A phenylalanine on a target helix, with hydrophobic side chains of the starting binder gathered around it, marked the site studied here. The target was a PaaX-like transcriptional repressor protein containing a central Cas2-like domain, from the Parcubacteria group, and the binder was a 69-residue minibinder. All structures and effects described were predicted, and none was measured.

Target sequence: MVERKHIVKFKRFIDSGSKGLDLTKTLLFSVALGEKLSPDLYNKRKVTQAFSGLRRYKFIKKNKNRDIYSLTTKGENRLRHIVIDDIEIKKARNWDGKWRLVMYDLPIRFKKARNAFRWKLKDLGFFQFQKSVWIYPYPCEGEVVFVADFFGVRKYVEILGVNELSDDRKIRYHFGL

Starting binder: MSREETFKKMLELIEYIFEAAERGADKEVLERLFDELEELVKEGINSDALRFFLRKFRLDFFRNYLLRQ

That phenylalanine, Phe13, formed a nonpolar surface with the target's Phe10, Phe29 and Leu33, while Phe146 and Phe150 offered another. The binder met the site mainly through helices 1 and 3. Each mutant was built on and compared with the current lead, initially the starting design.

R3K replaced the binder's Arg3, which hydrogen-bonded to the backbone of target Ala32. Predicted affinity was essentially unchanged, and the replacement was not kept. Lysine lay against target Leu33 and Gly34 without the bond, suggesting that it contributed little.

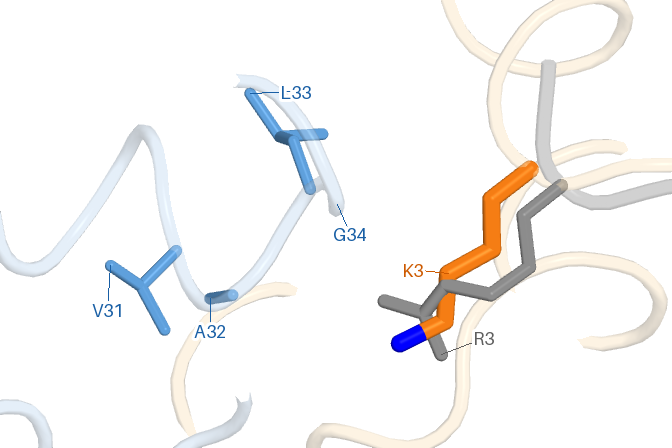
R3K near target Ala32, Leu33 and Gly34, with the old side chain in gray, the new one in orange and target residues in blue. Only one of the repeated predictions is pictured each time, with dashes for its possible hydrogen bonds; a bond that most other predictions lack is treated as absent in the text.

A49E altered a helix 3 alanine that rested against target Leu79 and Arg80 and bonded through its backbone to Glu76. Predicted affinity fell sharply, and the mutant could not be placed reliably. A larger, acidic side chain was probably hard to accommodate so close to Leu79 and the like-charged Glu76.

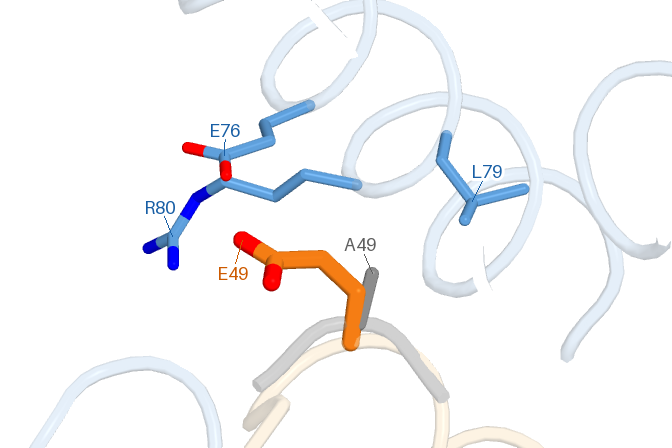
A49E beside target Glu76, Leu79 and Arg80.

R3E+I45A+F57D changed the binder's Arg3 together with Ile45, which touched target Leu33, and Phe57, which touched Phe13. A steep fall in predicted affinity followed, with no dependable binding mode. Putting a carboxylate against Phe13 was a plausible cause, although the replacements were not separated.

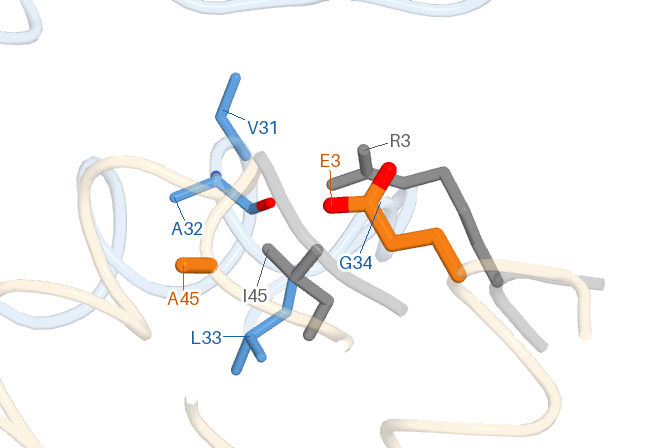
R3E and I45A, overlaid on the earlier design's pose, near target Ala32, Leu33 and Gly34.

R3A removed most of the arginine that reached the backbone of target Ala32. Predicted affinity held steady, and the lead stayed. Alanine only grazed target Leu33 and Gly34, again implying that this side chain was dispensable.

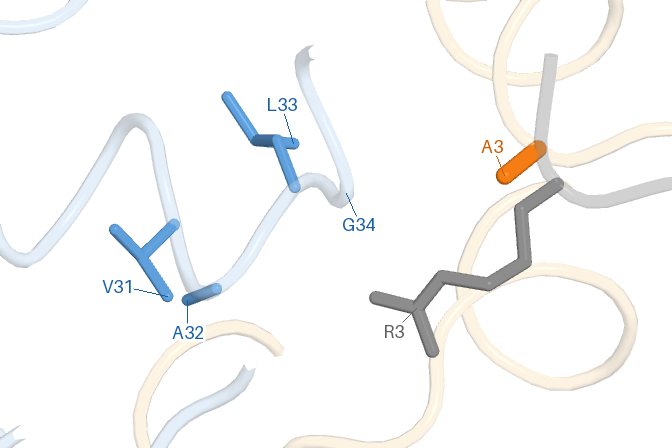
R3A near target Ala32, Leu33 and Gly34.

In F7L+E15V+R63K, the outgoing Phe7 had contacted target Val2, Phe10, Leu33 and Glu35, Glu15 had paired with Lys9, and Arg63 had engaged Pro139 and Glu143. The mutant made no appreciable difference to predicted affinity and was set aside. In a shifted pose, Leu7 retained target Leu33, Val15 met His6 and Ile7, and Lys63 preserved the Glu143 salt bridge. New packing along helix 1 may have offset the losses.

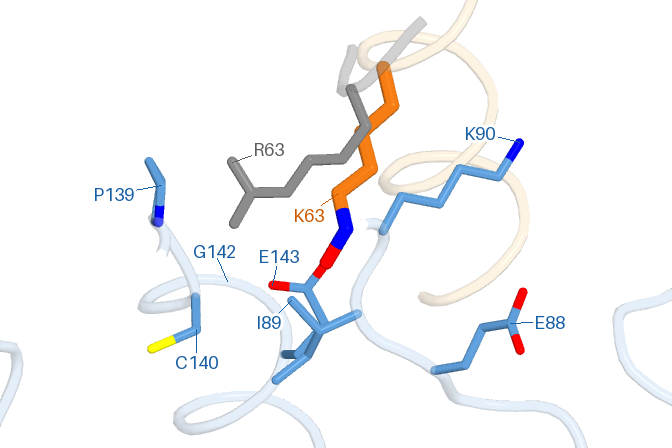
R63K near target Pro139, Gly142 and Glu143.

F18Y added a hydroxyl to a helix 1 residue that had no persistent contact with the target. Predicted affinity rose, and this mutant became the current lead. Tyr18 also stayed clear of the target, so its contacts did not explain the gain. Elsewhere, binder Phe52 moved from target Asp149 toward Arg80 and Val83, and binder Asp48 lost its salt bridge to Arg80.

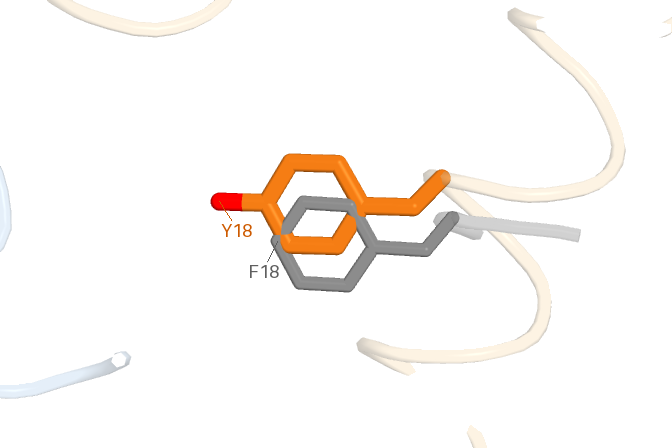
F18Y, with no target residue close enough to be drawn.

L11V+I14Y+D48E replaced Leu11, which lay against target His6 and Phe10, Ile14, which touched Phe13, and Asp48, whose backbone bonded to Glu76. Predicted affinity fell. The new residues kept those partners, and Glu48 added a salt bridge to target Arg80, but binder Phe52 left Arg80 and Val83. The extra ion pair evidently did not compensate for the other changes.

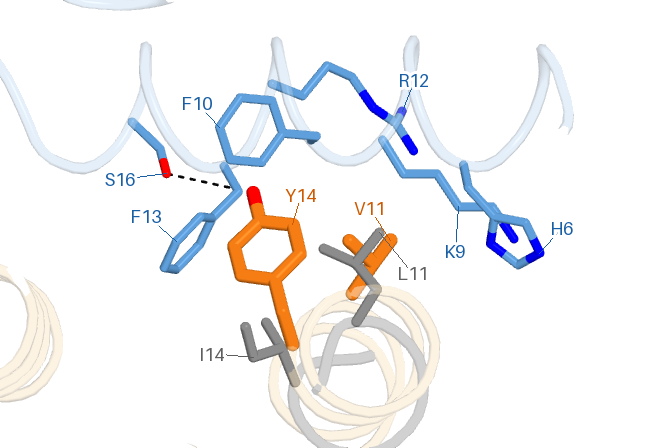
L11V and I14Y near target His6, Lys9, Phe10 and Phe13.

D48H+R55Y+N64E exchanged Asp48, with its backbone bond to target Glu76, Arg55, which lay on Phe146 and paired with Asp149, and Asn64, which hydrogen-bonded to Lys90. The fall in predicted affinity was large, and no trustworthy pose emerged. Tyrosine could not reproduce the salt bridge to Asp149, which may have contributed, though His48 could also have been responsible.

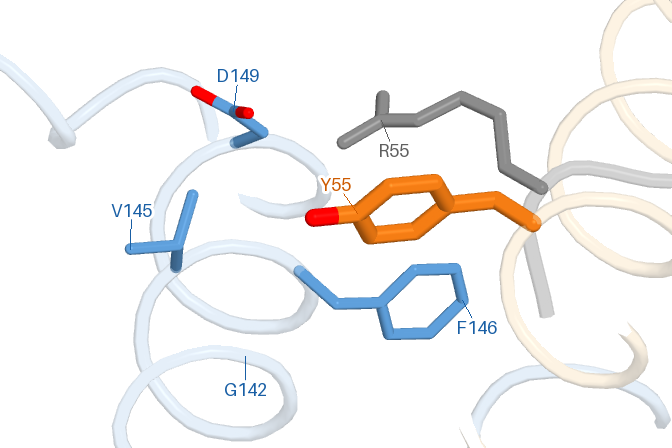
R55Y near target Phe146 and Asp149.

A49L+L59I+L67D involved three helix 3 residues: Ala49 against target Glu76 and Leu79, Leu59 against Gly142, Glu143 and Phe146, and Leu67 against Lys90 and Ala92. Predicted affinity declined. Ile59 kept its partners and Asp67 made a backbone hydrogen bond with target Arg93, but the pose shifted and binder residues 47 to 49 lost their hydrogen bonds to Glu76. Crowding by Leu49 would fit both this result and that of A49E.

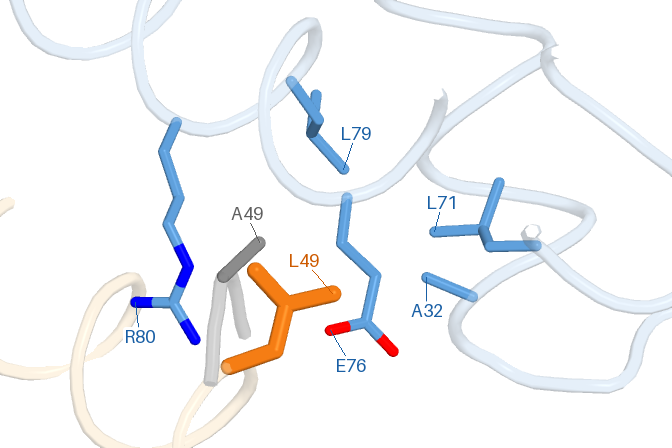
A49L among target Glu76, Leu79 and Arg80.

E4Q+F52Y+F57V replaced Glu4, which touched target Met1, Phe52, which nestled among Arg80, Val83, Ile84, Phe146 and Phe150, and Phe57, on Phe13. Here predicted affinity fell substantially. Gln4 made only glancing contact, and Val57 still reached target Phe13. Tyr52 bonded to the backbone of target Asp149 but gave up Arg80, Val83 and Ile84. Poorer nonpolar packing at position 52, 57 or both was a likely cause.

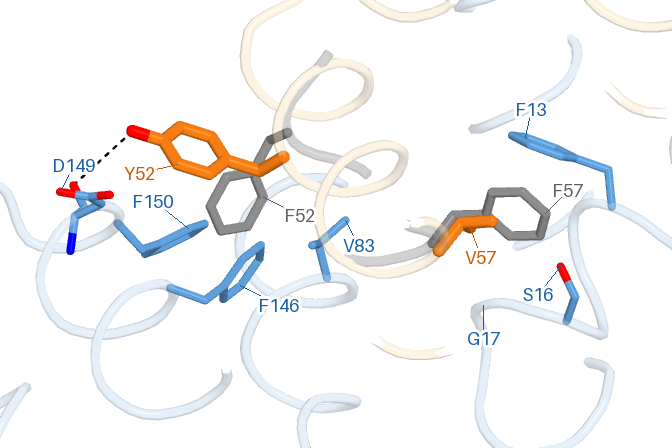
F52Y and F57V with target Phe13, Val83, Phe146, Asp149 and Phe150.

F57L changed only the binder ring that lay against target Phe13. The result was a fall in predicted affinity. Leucine maintained the contact, but perhaps fitted less well than an aromatic ring, and binder Phe52 again withdrew from target Arg80 and Val83.

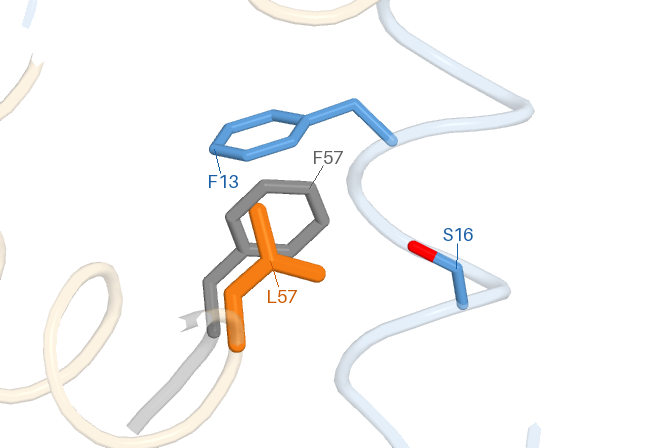
F57L near target Phe13 and Ser16.

F7R+L11Y+N64E replaced Phe7, which touched target Val2, Phe10, Leu33 and Glu35, Leu11, on His6 and Phe10, and Asn64, bonded to Lys90. Predicted affinity rose, and all three replacements joined F18Y in the current lead. Arg7 formed a salt bridge with target Glu35 and a hydrogen bond to the Leu33 backbone. Tyr11 lay on Phe10 while bonding to Glu35, and Glu64 paired with Lys90. Better polar complementarity probably helped, but no single replacement could be credited.

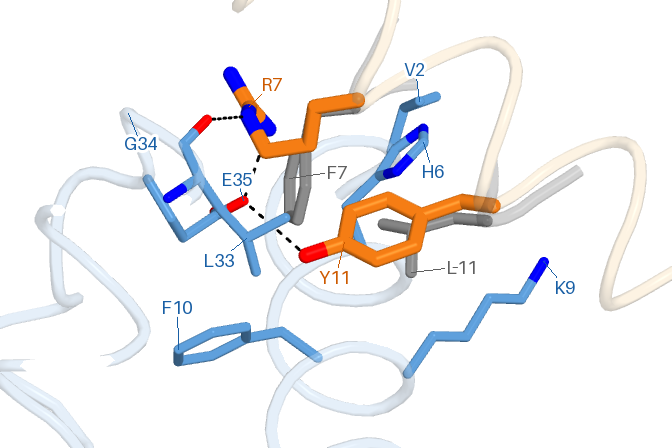
F7R and L11Y near target Phe10, Leu33 and Glu35.

R3V+F52L+F57M altered Arg3, now bonded to the backbones of target Val31 and Tyr69, Phe52, against Arg80, Val83, Phe146 and Phe150, and Phe57, on Phe13. Predicted affinity scarcely moved, and the lead was retained. Val3 made little contact, Leu52 kept the same partners, and Met57 had no consistent one. A ring at position 57 was therefore not essential in this background, a contrast with F57L that the contacts left unexplained.

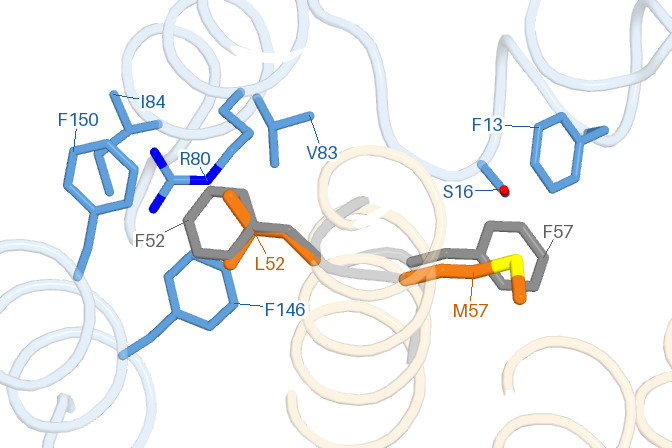
F52L and F57M with target Phe13, Arg80, Val83, Phe146 and Phe150.

R7H+Y11S+F52L exchanged Arg7 and Tyr11, both bonded to target Glu35, and Phe52, in its pocket by Val83 and Phe150. This combination lowered predicted affinity. His7 kept the bond to the Leu33 backbone but lacked the salt bridge, while Ser11 touched target Lys9 instead of Phe10 and Glu35. Because Leu52 held its contacts and had been tolerated in the preceding mutant, the helix 1 replacements were the likelier cause.

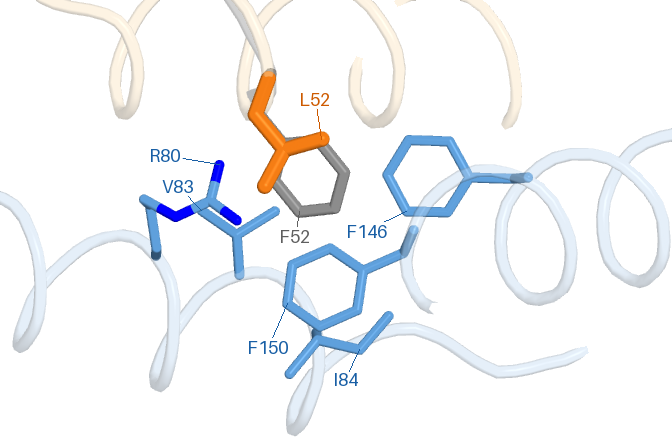
F52L among target Arg80, Val83, Phe146 and Phe150.

L59V shortened a side chain that rested on target Gly142, Glu143 and Phe146. Predicted affinity remained level, and the replacement was not adopted. Valine lost only Phe146, a contact that appeared to matter little at this position.

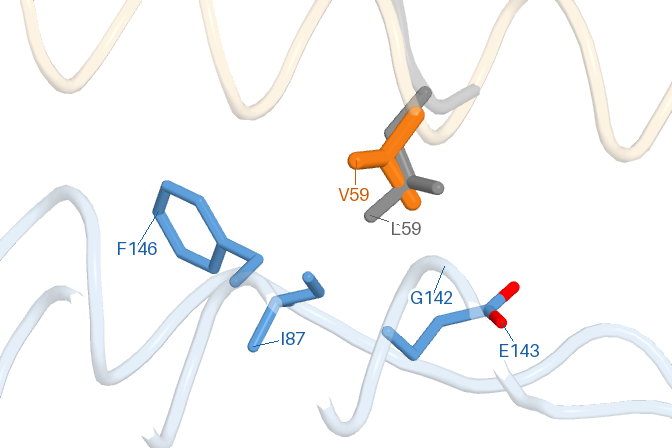
L59V near target Gly142, Glu143 and Phe146.

The best design overall carried F7R+L11Y+F18Y+N64E. Its predicted affinity was far higher than that of the starting binder, and its interface was modelled with confidence.

Final binder: MSREETRKKMYELIEYIYEAAERGADKEVLERLFDELEELVKEGINSDALRFFLRKFRLDFFREYLLRQ

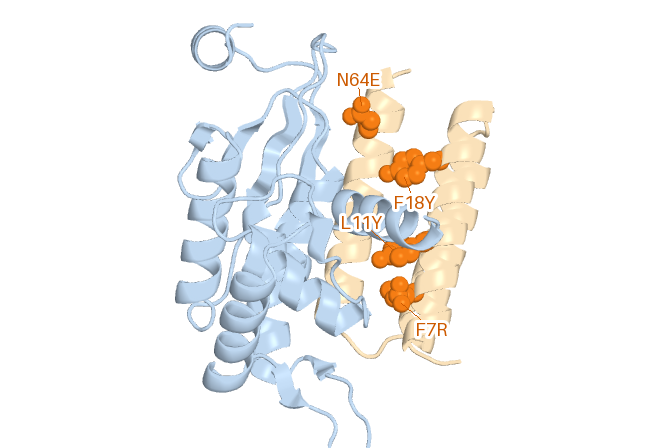
The final complex, with the target in pale blue, the binder in pale orange and side chains differing from the start as orange spheres.

Overall, the predictions favored a hydrophobic center with matched polar groups around it. Binder Met10, Ile14, Leu50, Phe53 and Leu54 covered the target surface around Phe13, Phe29 and Leu33, although none was varied alone. Position 52 suited phenylalanine or leucine against target Val83, Phe146 and Phe150. Phenylalanine was the safest choice at 57, and alanine at 49, beside the hydrogen bonds to target Glu76.

At the edges, the preferred set comprised Arg7 and Tyr11 facing target Glu35, Arg55 facing Asp149, a basic residue at 63 facing Glu143, and Glu64 facing Lys90. Tyr18 was favored without touching the target, and positions 3 and 59 tolerated smaller side chains. The predictions argued against bulk or negative charge at 49 and against leucine at 57. On the weaker evidence of combined mutants, they also disfavored aspartate or valine at 57, tyrosine at 52, and giving up the side-chain bonds to target Glu35 or Asp149.